Q: An arginine in one of the target's loops is surrounded by side chains from a nanobody. The target is an ABM domain-containing protein from Alphaproteobacteria, possibly one domain of it.

Target sequence: MIVVIGSFRIPPSMVEVVRPVMGEMITASRREEGCIEYAYALDVIDEGLVRVCEKWRDRAALEAHFRTAHIAEWRAQVSALAVSERDLVAHETDEGFYL

Starting nanobody: QVQLVESGGGLVQAGDSLRLSCAASGRSIRNSNMGWFRQALGKEREFVAVIRGIGGSTYYTDSVKGRFTISRDNAKNTVYLQMNSLKPEDTAVYYCARVFTYGLGPDAEDFEADYWGQGTQVTVSS

Folding the sequences together gives this model.
């Protein structure tokens, strides 16, 4: 399993502009065959910080994700939407355990 | 937040060597993809070299292959660019960057810089 945890920034003034673009990215990513979880969340304290949580079946699923049309569309808009400070880490994990 | 500070630039003669350093602070660069870019006067900033965080694979622009070597020391939170056989065409401001990549393989070539240093001048006289 691959777990991706991290964040990126958008200017607080751009959040409502970027929200539908994020929604399309999330929705399309959740339809991918190897996607287990895909979510963005606004940080409750840091208004410009978007938290990212993803789970992928394996490395091949994450590689396939990077080659999708919705990744290409997101990538084309990153500069215009002022997305910055992408700080994402992929971890190879077992299934984990419930708390 | 990561801060990147380059050092080691200067004035040298063609054929000389220089080693650039990029000290990172505020966050560990362990497992980060790190790169060097350069901007010559009147030109756009161009890619020079990258070292991936996982596996340590490297990729270079064609004009520096065999002359430049990117390396990292995670214990010092530092990235290096060893520049050998310098040419007047290598004259530029050199920038360290943390880069995002669209791919997991050692040959992934899609790099986008998210964080930049302020740059260090390298001048190579003939």
């Amino acid at each position: 399993m691959i777990v991706v945890i991290g964040s990126f920034r958008i200017p607080p003034s751009m959040v409502e502009v970027v929200r539908p673009v994020m929604g399309e990215m999330i929705t399309a990513s959740r339809r991918e065959e190897g996607c287990i979880e895909y979510a963005y969340a606004l940080d409750v304290i840091d208004e410009g910080l978007v938290r990212v949580c993803e789970k992928w079946r394996d490395r091949a699923a994450l590689e396939a994700h990077f080659r999708t049309a919705h990744i290409a569309e997101w990538r084309a808009q990153v500069s215009a939407l002022a997305v910055s400070e992408r700080d994402l880490v992929a971890h190879e994990t077992d299934e984990g355990f419930y708390l | 937040q990561v801060q990147l500070v380059e050092s080691g630039g200067g004035l040298v003669q063609a054929g000389d060597s220089l080693r650039l350093s990029c000290a990172a602070s505020g966050r560990s660069i362990r497992n980060s993809n790190m790169g060097w870019f350069r901007q010559a006067l009147g030109k756009e900033r161009e890619f020079v070299a990258v070292i991936r965080g996982i596996g340590g694979s490297t990729y270079y622009t064609d004009s520096v292959k065999g002359r430049f070597t990117i390396s990292r020391d995670n214990a010092k939170n530092t990235v290096y660019l060893q520049m050998n056989s310098l040419k007047p065409e290598d004259t530029a401001v050199y920038y360290c960057a943390r880069v995002f990549t669209y791919g997991l393989g050692p040959d992934a070539e899609d790099f986008e810089a998210d964080y930049w240093g302020q740059g260090t001048q390298v001048t190579v006289s003939s």

How do the two meet?

A: That arginine is the target's R86, contacted by the binder's R98, F100, Y102, E112 and D114, all in CDR3. The binder's Y102 and L104 also rest on a helical surface around the target's F66. Numbering is sequential along each chain, with no antibody scheme. Structures and outcomes alike are computed, so every verdict is a prediction and none is a measurement. Each round mutates the binder's working design, the best so far, and is compared with it.

Q: What does D110V do?

A: It comes out behind in the prediction. D110 lies against the target's R75 and forms a salt bridge with it. The variant has no reliable placement, but valine cannot pair with a positive charge, which probably explains the setback.

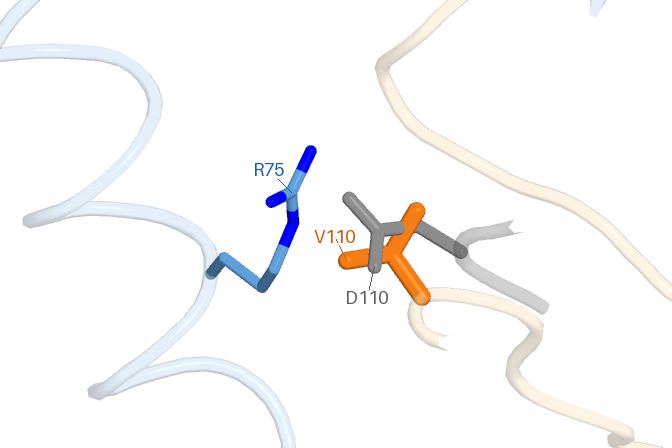
D110V beside the target's R75, with the old side chain gray, the new one orange and target residues blue. The close-ups each come from a single predicted structure, whose polar contacts are dashed; the text follows the consensus of the predictions, so the two can differ.

Q: And L104F with E112D?

A: The pair underperforms in silico. L104 nestles among the target's R59, L62, E63 and F66, while E112 bridges to its R75 and R86. One side chain grows and the other shortens, but the resulting complex is too uncertain to blame either.

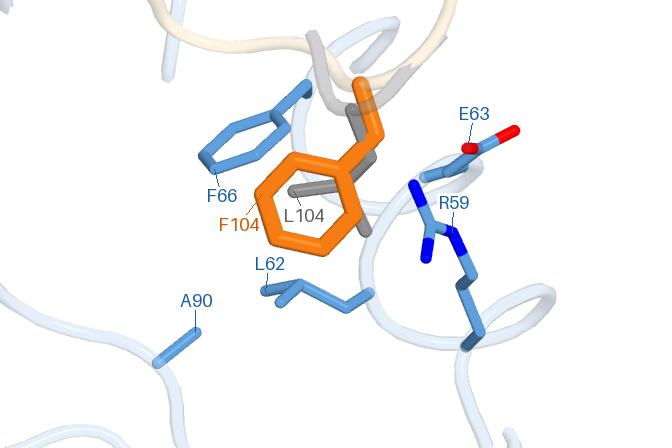
L104F with the target's R59, L62, E63 and F66.

Q: How about R98T, L104N and Y115H?

A: They come out behind in the prediction. R98 hydrogen-bonds to the backbone of the target's R86, Y115 to its E85, and L104 supplies nonpolar packing. Shorter or more polar replacements could disturb all three, though no trustworthy model shows how.

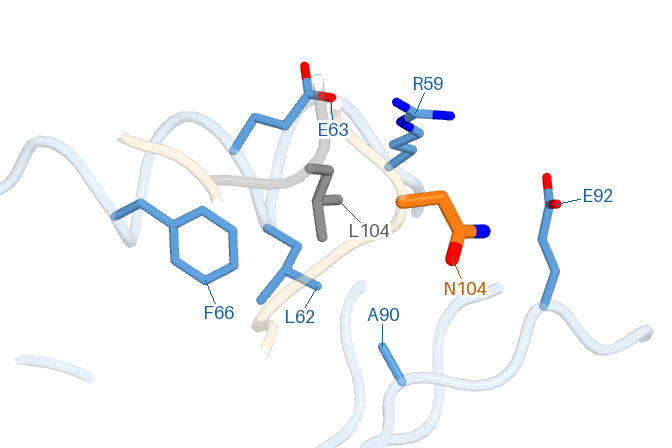
L104N with the target's R59, L62, E63 and F66.

Q: What about I54E, G105D and E112D?

A: This set outperforms in silico and becomes the working design. In CDR2, I54 has no stable contact, whereas E54 forms a salt bridge with the target's R59. D112 keeps both arginine bridges and adds packing on R86, while D105 gives up glycine's faint touch on the target's E63. The binder's D114 also gains backbone hydrogen bonds to E85 and R86. Extra acid plausibly suits this arginine-rich site, but no single mutation can take the credit.

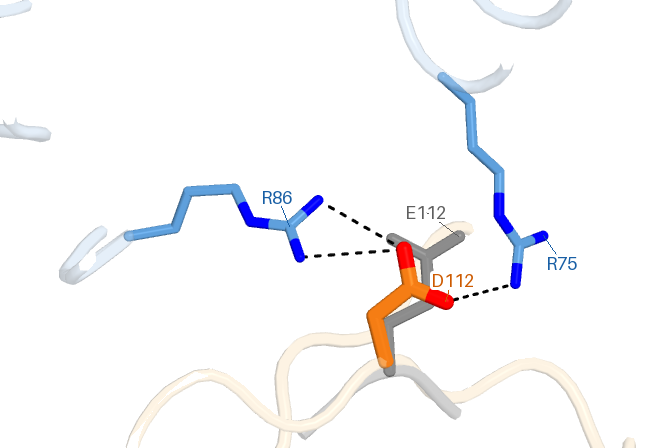
E112D with the target's R75 and R86.

Q: What follows from D114G and Y115R?

A: The variant comes out far behind in the prediction, with no dependable binding geometry. D114 lies along the target's S84, E85 and R86, making backbone hydrogen bonds and a salt bridge to R86, and Y115 leans on E85. Removing an acid and adding a positive charge near R86 may both hurt.

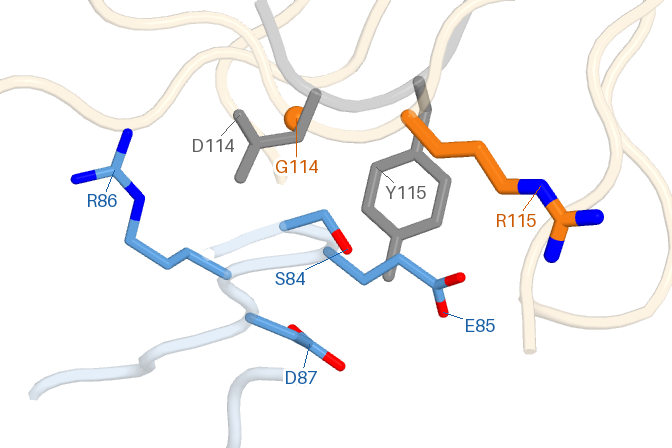
D114G and Y115R with the target's S84, E85, R86 and D87.

Q: And G103F with L104F?

A: Together they underperform in silico. F103 presses on the target's F66, which glycine only grazes, and the binder's Y102 gains contact with I71. However, F104 holds E63 and F66 without leucine's reach to R59 and L62, and the binder's F100 slips off R86. Two adjacent rings may crowd the loop.

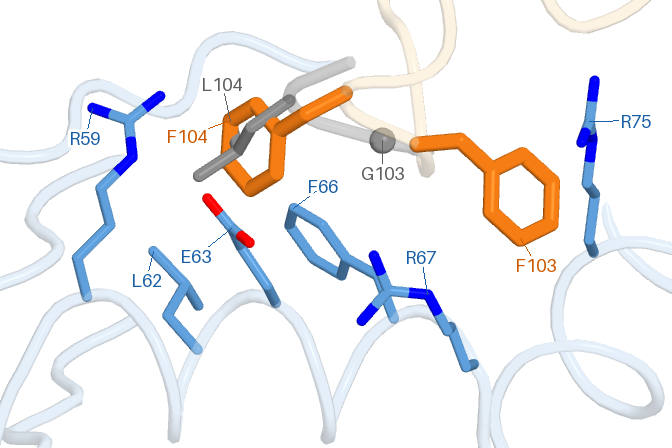
G103F and L104F with the target's R59, L62, E63 and F66.

Q: How do F100W and G103Y fare?

A: In the prediction they come out behind. F100 sits against the target's R86 and L88, and G103 skims its F66. Both replacements need more room, a possible cause, although the new arrangement is too doubtful to reveal a clash.

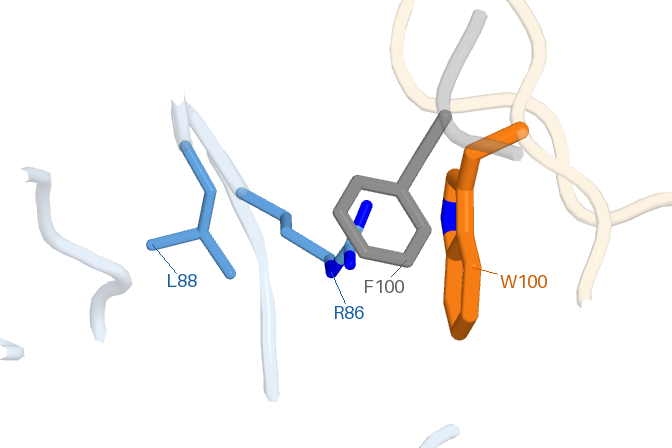
F100W with the target's R86 and L88.

Q: What happens with E54Y, L104Q and F111Q?

A: They underperform in silico by a wide margin, and the binder's position is unresolved. Tyrosine removes the charge that E54 pairs with the target's R59, and glutamine puts a polar group into the packing near its L62 and F66. F111 only brushes the target's R75, so its part is harder to guess.

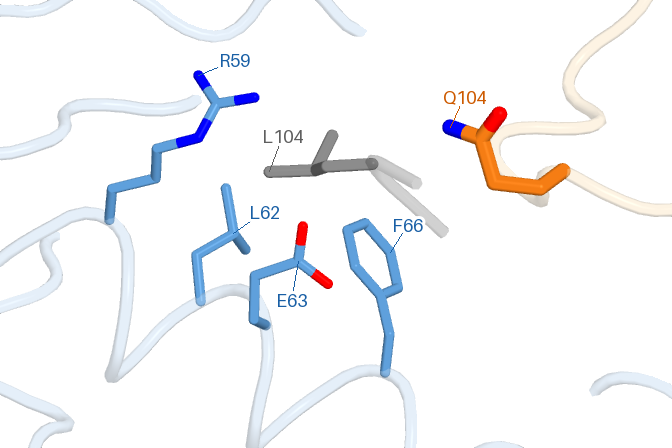
L104Q, with the variant overlaid on the earlier design's pose, beside the target's R59, L62, E63 and F66.

Q: What does T101I do?

A: It comes out ahead in the prediction and is carried forward. Both threonine and isoleucine make only glancing contact with the target's F66, but the binder's F100 and Y102 now settle onto F66, and Y102 onto I71. Meanwhile D114 loses its backbone hydrogen bonds and its packing on E85. The larger nonpolar side chain may help indirectly, by positioning the neighbouring rings.

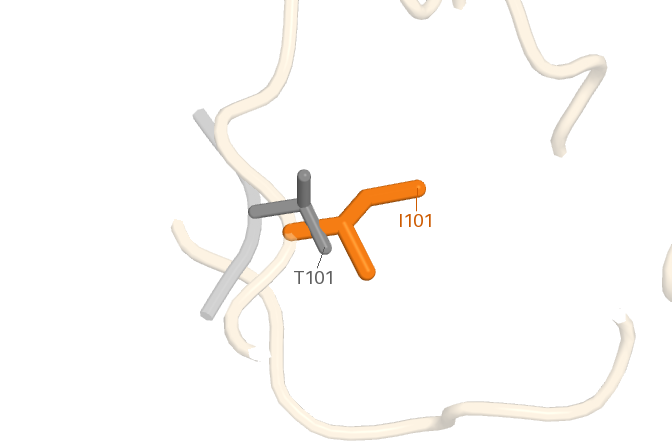
T101I, with no target residue close enough to be drawn.

Q: And D110P with D112N?

A: This pair comes out far behind in the prediction. D110 bridges to the target's R75, and D112 to both R75 and R86. No credible complex emerges, but neutralizing both acids rules out those salt bridges, and proline may also distort the loop.

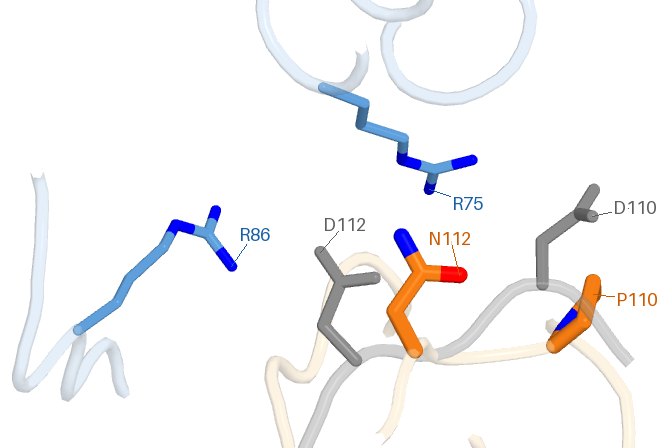
D110P and D112N with the target's R75 and R86.

Q: How about G56D and L104F?

A: The combination outperforms in silico and is now the working design. Position 56 in CDR2 makes no lasting contact before or after. F104 retains leucine's packing on the target's R59, L62 and E63 and its backbone hydrogen bond to E63, but not the contact with F66. These contacts don't explain the gain. L104F also appears in two losing combinations, so its value may depend on its company, or the benefit may come from D56.

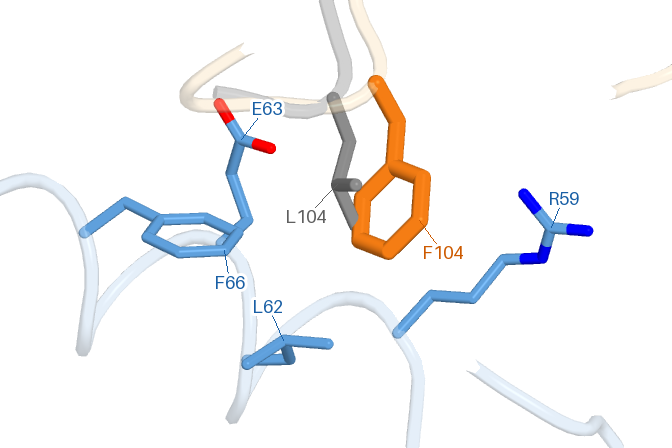
L104F with the target's R59, L62, E63 and F66.

Q: What comes of F100V and D112E?

A: They underperform heavily in silico. F100 spans the target's F66, R86 and L88, while valine reaches only R86. E112 keeps the bridge to R75 but drops the one to R86. Elsewhere, the binder's Y102 leaves I71, F104 loses its hydrogen bond and D114 stops packing on R86. Glutamate makes both bridges in the starting design, so the missing ring may be loosening the loop, though the effects aren't separated.

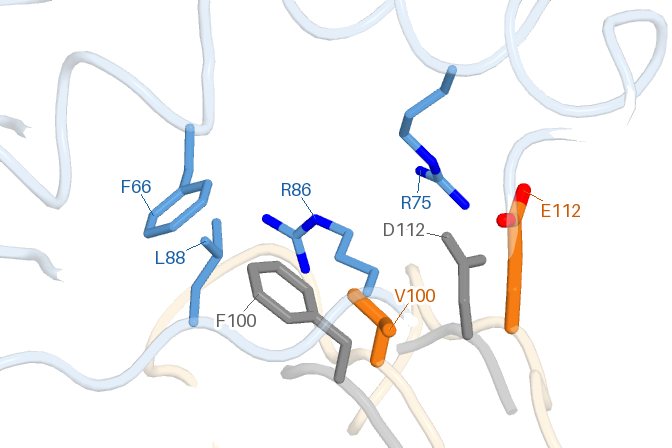
F100V and D112E with the target's F66, R75, R86 and L88.

Q: And F104D, D110S and Y115H?

A: The prediction has them coming out far behind. D104 keeps the backbone hydrogen bond but abandons the target's R59 and L62, and puts a negative charge beside its E63. S110 trades the R75 salt bridge for a faint touch, while H115 still rests on E85. Contacts around R86 are reshuffled too. Repulsion and the lost bridge are the likeliest costs.

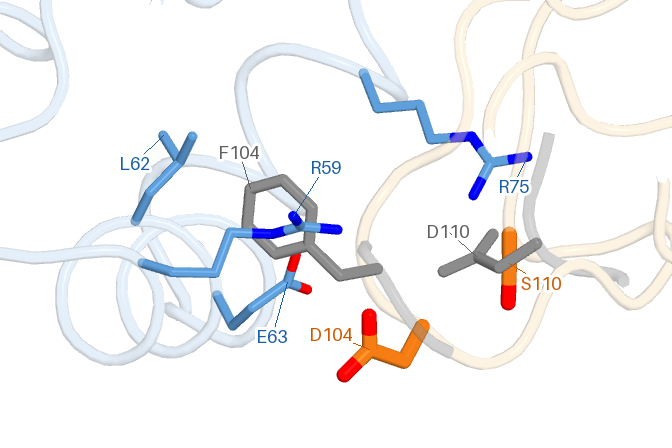
F104D and D110S with the target's R59, L62, E63 and R75.

Q: What about F100N, D107E and E109S?

A: In silico they underperform badly. N100 keeps the target's R86 but misses F66 and L88. The binder's Y102 loses I71 and its hydrogen bond to R86, and D112 loses its R86 bridge. Positions 107 and 109 have no persistent contact in either form, so suspicion falls on the loss of the ring at 100.

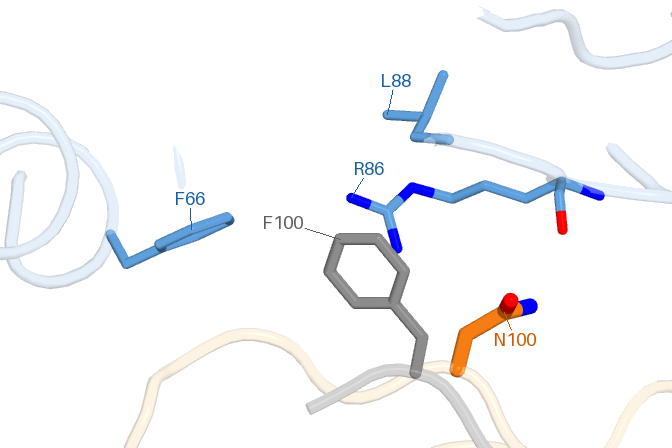
F100N with the target's F66, R86 and L88.

Q: How do D107E and A108T do?

A: They come out ahead in the prediction and join the working design. Neither CDR3 position holds a contact before or after, and the binder's R98 loses its hydrogen bond to the backbone of the target's R86. The contacts offer no explanation, and an effect on loop shape is only a guess.

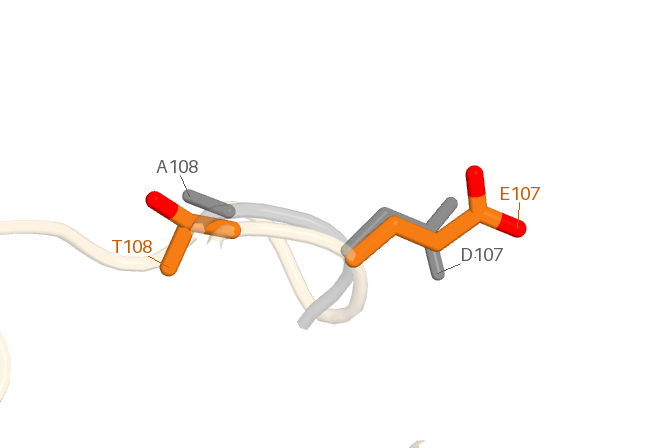
D107E and A108T, with no target residue close enough to be drawn.

Q: And G103H, F111D and D114Y?

A: The trio comes out far behind in the prediction, without a convincing fit to the target. Histidine adds bulk where glycine skirts the target's E63, F66 and R67. Aspartate replaces a ring at the fringe of R75, and Y114 cannot form the salt bridge to R86. Any of these could contribute.

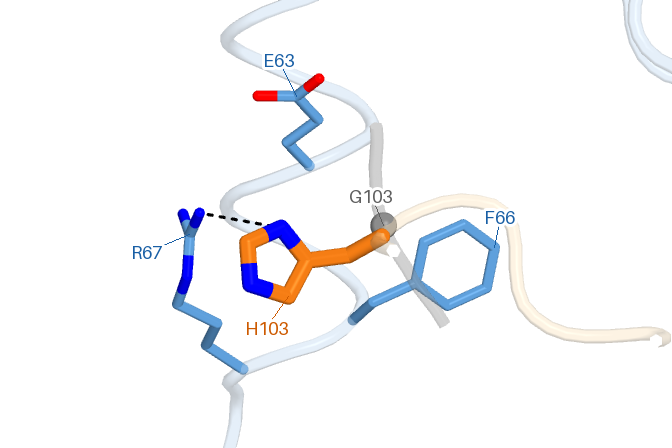
G103H with the target's E63, F66 and R67.

Q: What does G103M do?

A: It underperforms sharply in silico. Methionine packs against the target's L62, E63 and F66, where glycine has only light contacts, and the binder's R98 and D110 gain hydrogen bonds. But its F104 loses R59 and L62, and Y102 loses a backbone hydrogen bond to R67. A side chain here seems to displace its neighbours, or to disfavor a backbone shape that glycine allows.

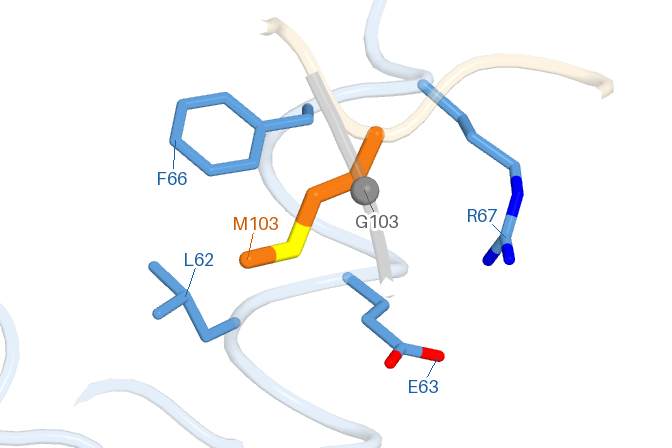
G103M with the target's L62, E63, F66 and R67.

Q: And I101V?

A: It comes out far behind in the prediction. Valine grazes the target's F66 just as isoleucine does, yet the binder's Y102 no longer packs on F66. Since threonine, similar in size to valine, also does worse than isoleucine, the extra carbon probably helps support the loop.

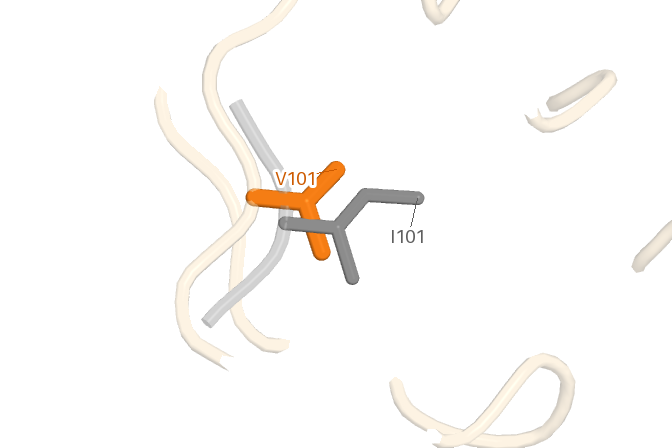
I101V, with no target residue close enough to be drawn.

Q: What about I101V, Y102D and G103I?

A: They underperform greatly in silico, and the complex cannot be placed with confidence. Y102 covers the target's F66, I71 and R75 and hydrogen-bonds to R86 and, through the backbone, R67. Aspartate is poorly suited to that broad packing role. Still, I101V is costly alone and G103I replaces the glycine, so Y102D's share is unknown.

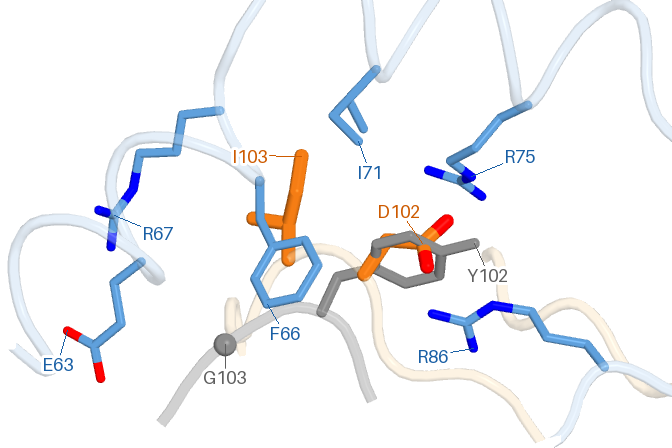
Y102D and G103I with the target's E63, F66, R67, I71, R75 and R86.

Q: Which design is best overall?

A: The one carrying I54E, G56D, T101I, L104F, G105D, D107E, A108T and E112D. It comes out far ahead of the start in the prediction, with a confidently modelled interface.

Final sequence: QVQLVESGGGLVQAGDSLRLSCAASGRSIRNSNMGWFRQALGKEREFVAVIRGEGDSTYYTDSVKGRFTISRDNAKNTVYLQMNSLKPEDTAVYYCARVFIYGFDPETEDFDADYWGQGTQVTVSS

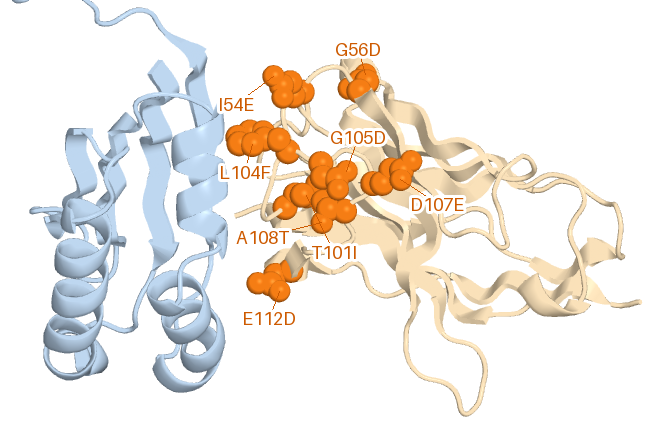
The whole final complex, with the target pale blue, the binder pale orange and side chains that differ from the start as orange spheres.

Q: What does this target want from a binder?

A: The predictions favor acids facing its arginines. The binder's D110 pairs with R67 and R75, D112 with R75 and R86, D114 with R86, and E54 with R59, although E54 also lies near the like charge of the target's E92. The binder's R27 and R98 supply the opposite pairing, with the target's D87.

They also favor rings on the surface around the target's F66, with the binder's F100 spanning F66, R86 and L88, and Y102 covering F66, I71 and R75. Isoleucine at 101 appears to support those rings, and glycine at 103 to leave them room. Position 104 suits a large nonpolar side chain against the target's R59, L62 and E63, with phenylalanine's advantage over leucine unproven.

The predictions argue against neutralizing the bridging acids, shrinking 100 or 101, adding a side chain at 103, or making 104 polar, especially acidic. Much of that rests on combined mutations, and the most direct evidence is for keeping D110, I101 and G103.